Remodelling a minibinder against a thioredoxin-like fold protein

The surface covered by this binder is a patch of loops and adjoining helices on a thioredoxin-like fold domain-containing protein from Nitrososphaerota. It mixes nonpolar side chains with polar and charged groups.

Target sequence, possibly one domain of the protein: MLNAGVKQNHAIEIFSAGCPLCRHITDEVEIGKCEGCSQTVYDINNMTDGVKRKMRDYGITSVPATIIDGNIKVVGIPDFPWICSDELYQKLKKEYPLRKS

Starting 72-residue minibinder: NPNYPYPYVVFVDGGVVLIQPIKKGPNYMEYRIKLTTDNGKQYVKTFEAPKYEEIDYDAVGEELLKEWKAQN

Structure prediction before any mutation:
Amino acid sequence: MLNAGVKQNHAIEIFSAGCPLCRHITDEVEIGKCEGCSQTVYDINNMTDGVKRKMRDYGITSVPATIIDGNIKVVGIPDFPWICSDELYQKLKKEYPLRKS
Amino acid sequence: NPNYPYPYVVFVDGGVVLIQPIKKGPNYMEYRIKLTTDNGKQYVKTFEAPKYEEIDYDAVGEELLKEWKAQN
């Protein structure tokens, strides 16, 4: 565990078409997430009604798309490494809010 | 910095269309477009477009729906 402080408990949802870019993101997030975080990968080639609703509600029109705690949205390949830390999630909350005002 | 188009999702009447680049040629991009209807039926095509041409993905998705409806 690179983070010696308070554990992170983020719920990470990744919407994927199974393409190379999508697989890169799912692999990078799986490697870099904290032990207390969860990762769920939705295959948009075989969407359930629930996944369709999530994509509509999250406003997702491109993949890969990563949603964290229902309030952070990162579309595509980020320009930062996915390494779990308080600094990462503070950056994500500030720079990648799901809804922008 | 992605230089490759991300797969695009179009919500249409009664289904969803996924538009996905599958081959980068010297002067063109090849895309797979797949309609999945709400009852689980699928209609798949490919098309080619010149590189750097802006694609109206929503229009592509609606056209695929029209073709599906014409057959069904």

All structures and binding effects here are computed, and only experiments could confirm them. Each step makes one or more swaps in the baseline, the best design so far.

1. Y8K/T36I changes the binder's first and third strands. The starting design has no reliable pose, so Tyr8 and Thr36 have no assignable contacts. Predicted binding is greatly improved, and the pair enters the baseline. Lys8 lies against target Ser62, and Ile36 against target Asn45. The larger nonpolar surface of isoleucine may help seat the binder, but neither swap can be credited alone.

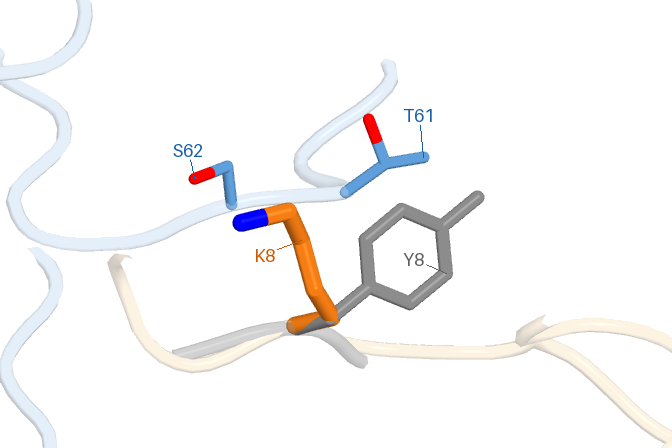
Y8K beside target Thr61 and Ser62, with the old side chain gray, the new one orange and target residues blue. In every panel, a dashed line is a polar contact in that particular model; the text goes by what most predictions agree on, which may be fewer bonds.

2. Q20Y/D38N replaces second-strand Gln20, which grazes target Ala17, Cys19 and Asn45, and loop residue Asp38, which grazes target Asp49 and Lys52. The variant is predicted to bind far worse and is discarded. No dependable pose remains. Either the bulky ring or the loss of negative charge near Lys52 could be responsible.

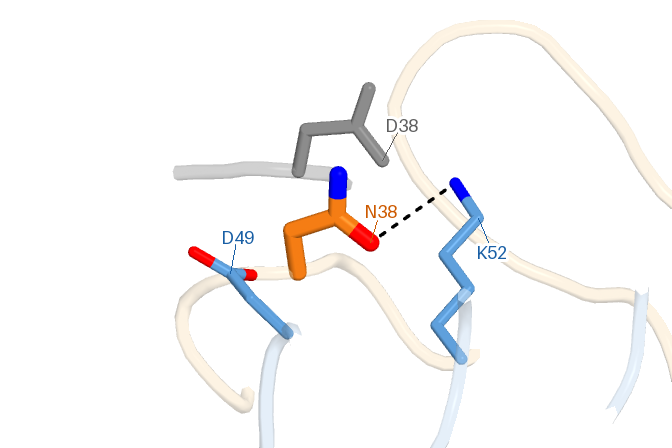
D38N with target Asp49 and Lys52.

3. Y6S/F11Y alters loop residue Tyr6, which rests on target Leu21, Gly76 and Ile77 and hydrogen-bonds to the Ile77 backbone, and first-strand Phe11, which packs against target Met55, Arg56 and Ile60. Predicted binding is improved, and both swaps are kept. Ser6 makes only light contact, while Tyr11 retains the ring's packing and hydrogen-bonds to the backbone of Met55 and Ile60. Binder Gly15 and Asp38 also engage Arg56, and binder Leu18 meets target Asn45. The added hydroxyl plausibly contributes, though it is not tested alone.

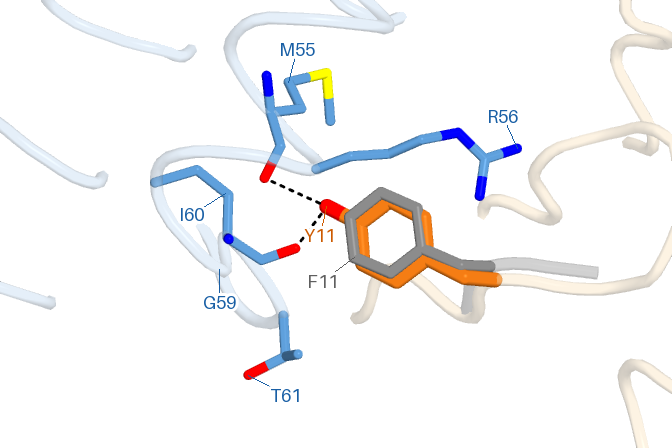
F11Y among target Met55, Arg56, Gly59, Ile60 and Thr61.

4. V12E/K34S changes first-strand Val12, which brushes target Arg56, and third-strand Lys34, which hydrogen-bonds to the side chain and backbone of target Asn45. Predicted binding is sharply reduced, so the baseline stands. The model finds no secure placement. Serine is probably too short to reproduce the lysine's bonds, and glutamate may also disturb the first strand.

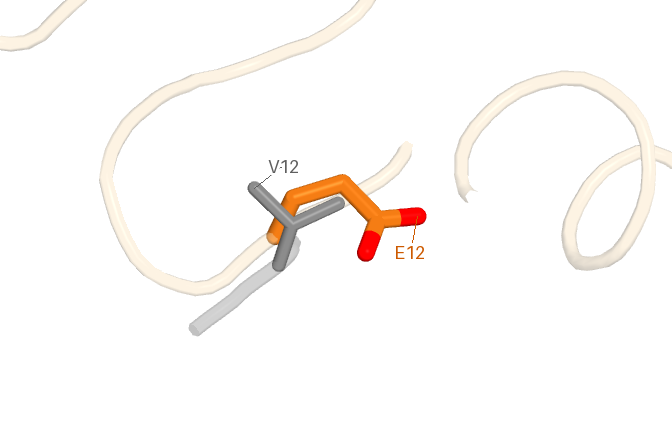
V12E, with no target residue near enough to be drawn.

5. Q20H replaces the binder glutamine that now hydrogen-bonds to target Asn45 and the backbone of target Ala17. This design is predicted to bind much worse and is dropped. His20 keeps no stable contact, and binder Pro7 loses its packing on Ala17. A rigid imidazole apparently cannot bridge the groups that a flexible amide reaches.

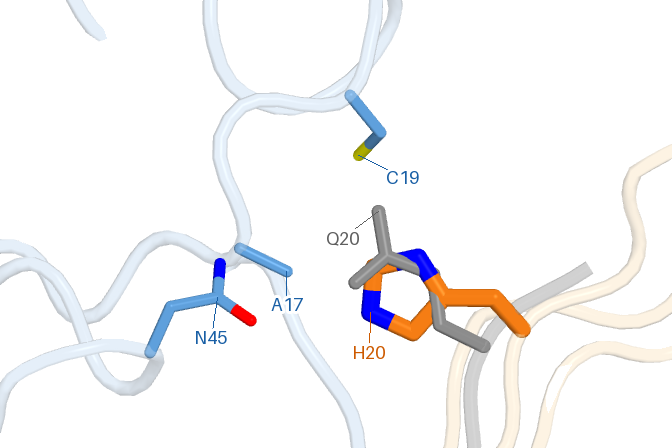
Q20H near target Ala17, Cys19 and Asn45.

6. L18F puts an aromatic ring on the second strand, where binder Leu18 packs against target Ile44 and Asn45. Predicted binding falls steeply, and leucine stays. The complex has no trustworthy pose. Since both side chains are hydrophobic, size or shape is the likely difficulty.

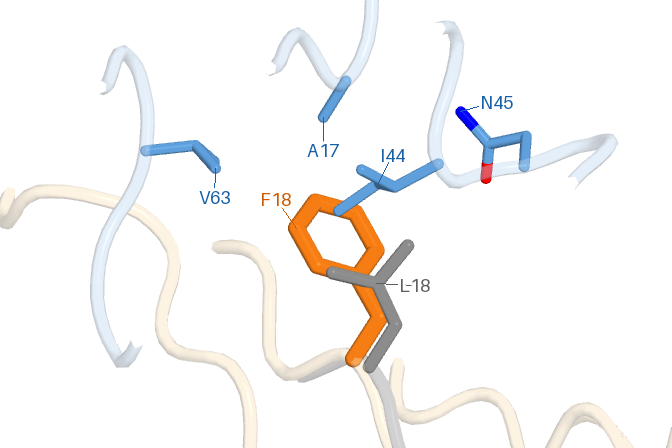
L18F with target Ala17, Ile44, Asn45 and Val63.

7. L18W exchanges the same leucine, lying on target Ile44 and Asn45, for tryptophan. The variant is predicted to bind far worse and is set aside. Again the binder cannot be placed reliably. Together, the two aromatic swaps suggest a space that accepts a branched aliphatic group but not a broad, flat ring.

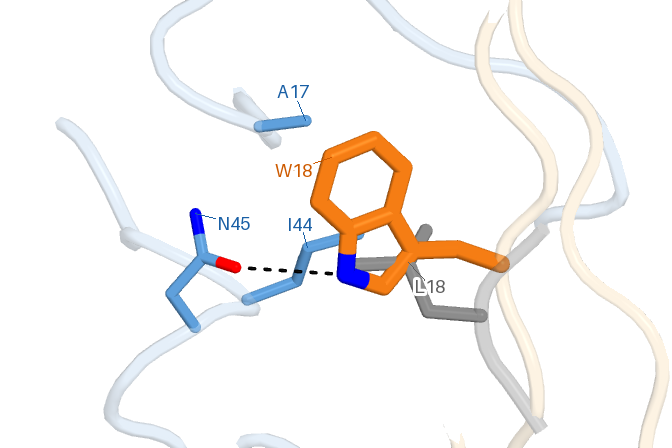
L18W with target Ala17, Ile44 and Asn45.

8. R32N/D38E changes third-strand Arg32, at the edge of target Asn45, and Asp38, which forms a salt bridge with target Arg56 and a backbone hydrogen bond to target Lys52. Predicted binding is reduced, and neither swap is kept. Asn32 has no lasting contact, while Glu38 pairs with Lys52 in place of Arg56. The longer acid may shift the loop, although the loss of Arg32 could matter too.

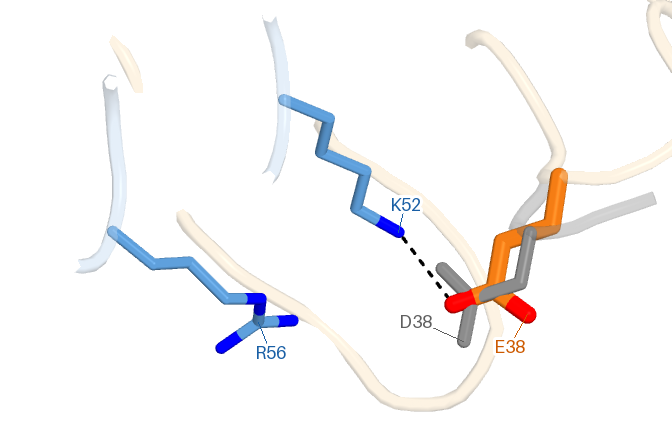
D38E with target Lys52 and Arg56.

9. P7F/Q20M replaces first-strand Pro7, which packs on target Ala17, Cys19 and Val63 and hydrogen-bonds through its backbone to Ser62 and Val63, along with Gln20, the partner of Ala17 and Asn45. The pair is predicted to bind worse and is rejected. Phe7 preserves the packing and the Val63 bond, but Met20 has no steady contact. Losing the glutamine's amide is a plausible cause, consistent with step 5.

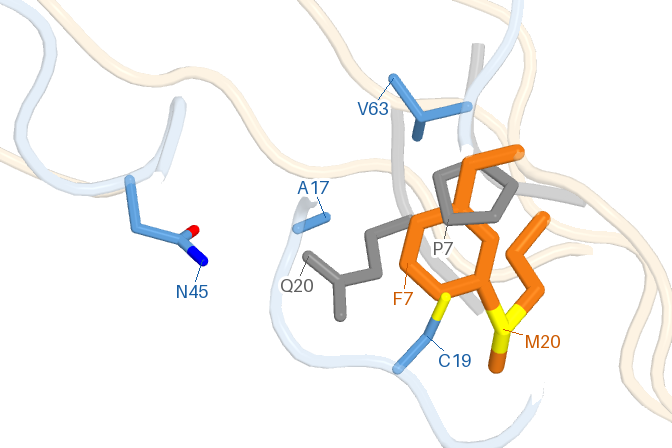
P7F/Q20M with target Ala17, Cys19, Asn45 and Val63.

10. V9T/K34R alters first-strand Val9, which packs on target Met55 and Thr61 and pairs with the Thr61 backbone, and Lys34, which bonds to target Asn45. Predicted binding is greatly reduced, leaving the baseline as it is. No convincing pose survives. Threonine may put a hydroxyl in nonpolar surroundings, or arginine's broad tip may fit Asn45 poorly.

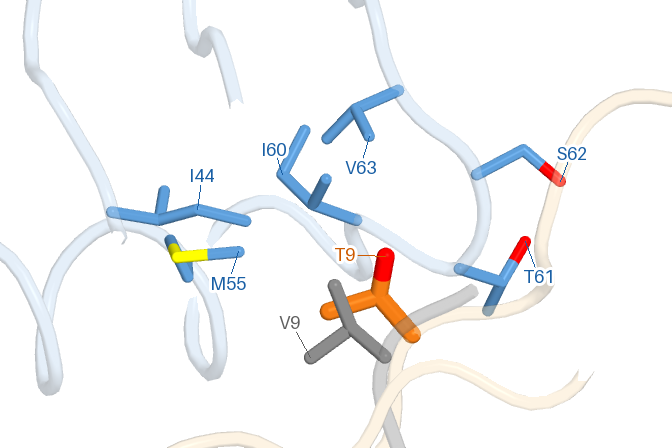
V9T among target Ile44, Met55, Ile60, Thr61, Ser62 and Val63.

11. P7M/K8Y changes Pro7, seated on target Ala17, Cys19 and Val63, and restores tyrosine where Lys8 meets target Ser62. The result is predicted to bind much worse and is discarded. The binder shifts: Met7 misses Cys19, Tyr8 only skims Thr61 and Ser62, and binder Asp38 loses Arg56. With step 1, this suggests that tyrosine suits position 8 poorly, though methionine may share the blame.

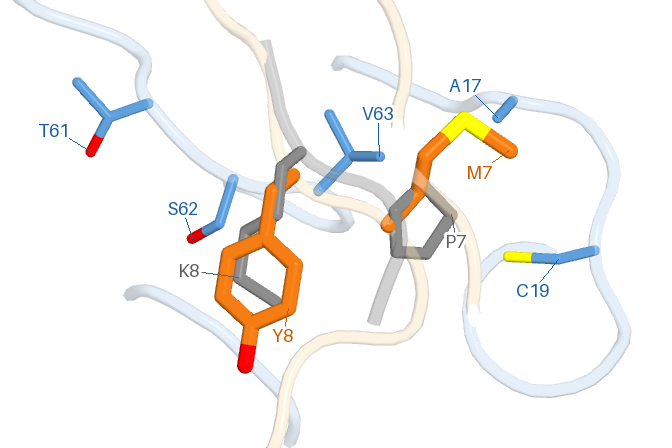
P7M/K8Y with target Ala17, Cys19, Thr61, Ser62 and Val63.

12. S6N enlarges binder Ser6, which lightly touches target Leu21, Ser62 and Val63. Predicted binding is reduced, so serine remains. Asn6 adds a glancing contact with target Gly76, but neighbouring Pro7 loses its packing on Ala17 and Cys19. The swap may therefore act indirectly, by displacing the start of the strand.

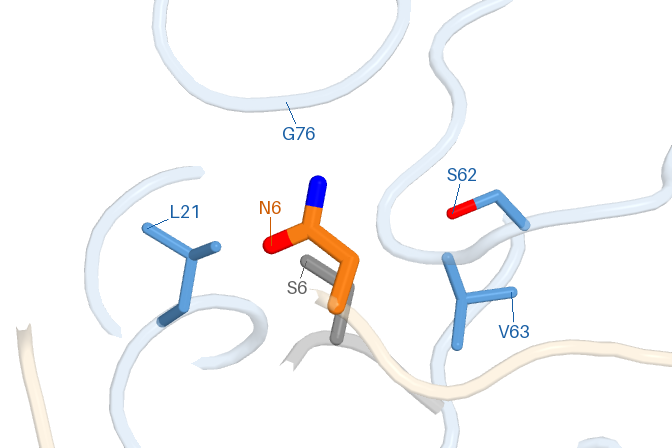
S6N with target Leu21, Ser62, Val63 and Gly76.

13. G15V/T37S changes second-strand Gly15 and third-strand Thr37, whose backbones hydrogen-bond to target Arg56 and Lys52, respectively. This variant is predicted to bind far worse and is dropped. Both bonds vanish, Val15 merely grazes Lys52, and binder Asp38 switches from Arg56 to Lys52. A branched side chain may not fit the space or backbone shape that glycine allows.

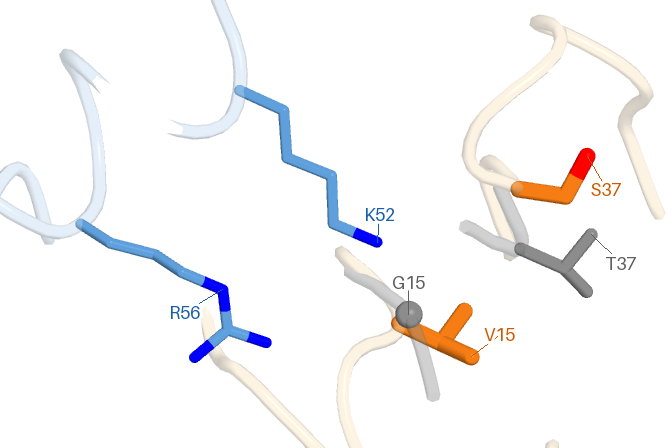
G15V/T37S with target Lys52 and Arg56.

14. V9I/T37S lengthens Val9, which lies on target Met55 and Thr61, and trims Thr37, whose backbone bonds to target Lys52. Predicted binding is reduced, and the baseline is retained. Ile9 additionally reaches target Ile44, Ile60, Ser62 and Val63, and Ser37 keeps its bond, but binder Leu18 leaves Asn45. These contacts do not clearly explain the decline; wider packing need not mean a better fit.

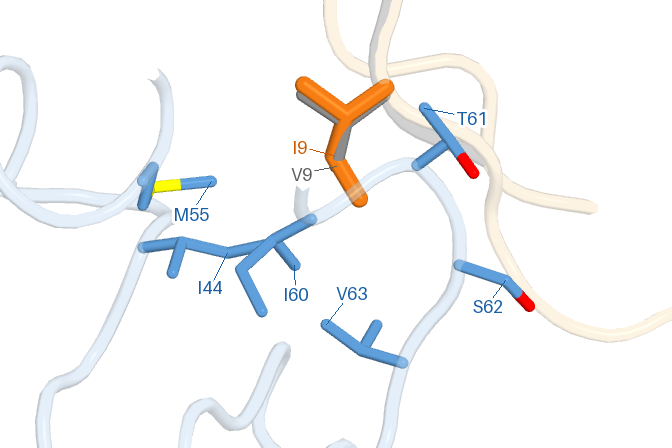
V9I among target Ile44, Met55, Ile60, Thr61, Ser62 and Val63.

15. S6P/P7I replaces Ser6, at the fringe of target Leu21, Ser62 and Val63, and Pro7, on target Ala17, Cys19 and Val63. Predicted binding is essentially unchanged, and the swaps are not adopted. Pro6 remains peripheral, while Ile7 keeps Cys19 and Val63 but misses Ala17. Binder Val9 trades target Met55 for Ser62 and Val63, so gains and losses may cancel.

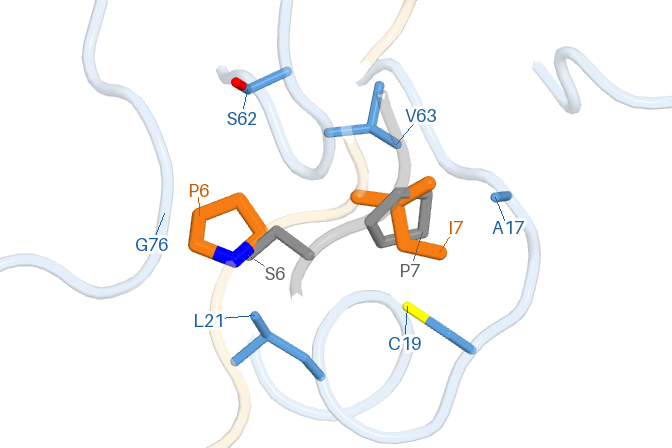
S6P/P7I with target Ala17, Cys19, Leu21, Ser62, Val63 and Gly76.

16. G15I changes only Gly15, whose backbone bonds to target Arg56. Predicted binding drops sharply, and glycine stays. Ile15 makes no persistent contact, while binder Asp38 leaves Arg56 for Lys52 and approaches the like-charged target Asp49. This single swap supports the inference from step 13 that branched bulk here upsets the surrounding interface.

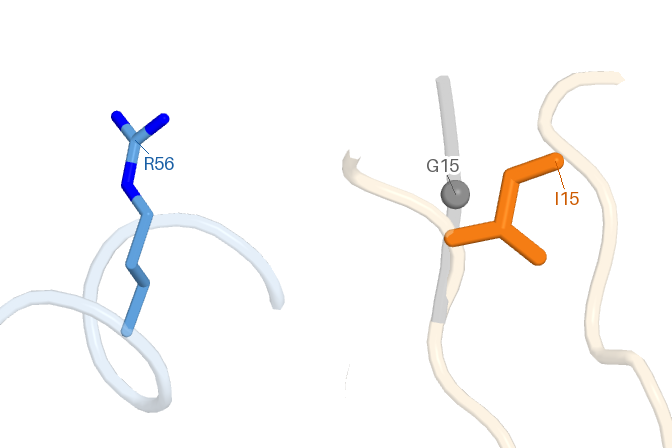
G15I beside target Arg56.

17. P7V replaces the proline that packs on target Ala17, Cys19 and Val63. The design is predicted to bind better and becomes the baseline. Val7 keeps that packing and the backbone pairing with Val63. Binder Tyr4 settles on target Pro20 and Leu21, and binder Gln42 bonds to the Asn45 backbone, although the Lys8–Ser62, Gly15–Arg56 and Leu18–Asn45 contacts lapse. Valine probably combines a compact fit with a preference for strand geometry.

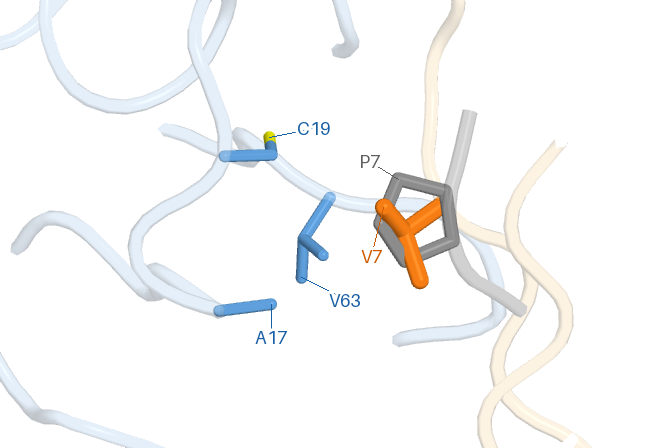
P7V with target Ala17, Cys19 and Val63.

The best design overall carries Y6S/P7V/Y8K/F11Y/T36I. It has a confidently modelled interface and is predicted to bind far better than the start.

Final sequence: NPNYPSVKVVYVDGGVVLIQPIKKGPNYMEYRIKLITDNGKQYVKTFEAPKYEEIDYDAVGEELLKEWKAQN

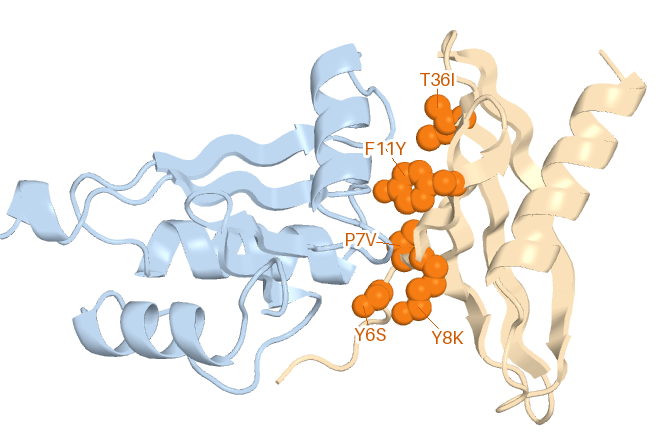
The final complex, with the target pale blue, the binder pale orange and side chains that differ from the start as orange spheres.

Against this target, the predictions favor a binder strand that pairs with the backbone of target Thr61 and Val63. Compact valines suit binder positions 7 and 9, the first covering target Ala17, Cys19 and Val63, the second Met55, Thr61 and Val63. Tyrosine at 11 offers both a ring for target Met55, Arg56 and Ile60 and a hydroxyl for the nearby backbone. At the edge, binder Pro2 and Tyr4 cover the helix bearing target Pro20, Leu21 and His24.

On the other strands, the models favor aliphatic packing: binder Val16 on target Met47, Leu18 on Ile44, and Ile36 on Asn45. Polar Lys34 and Gln42 hydrogen-bond to Asn45, and the backbone of binder Asp38 bonds to target Lys52. The comparisons also favor keeping serine at 6, glycine at 15 and glutamine at 20, even though none is a main contact in the final model. They argue against aromatic rings at 18, branched side chains at 15, histidine at 20 and asparagine at 6. Less certainly, since the evidence comes from paired swaps, they discourage tyrosine at 8 and replacements for Val9, Lys34 and Asp38.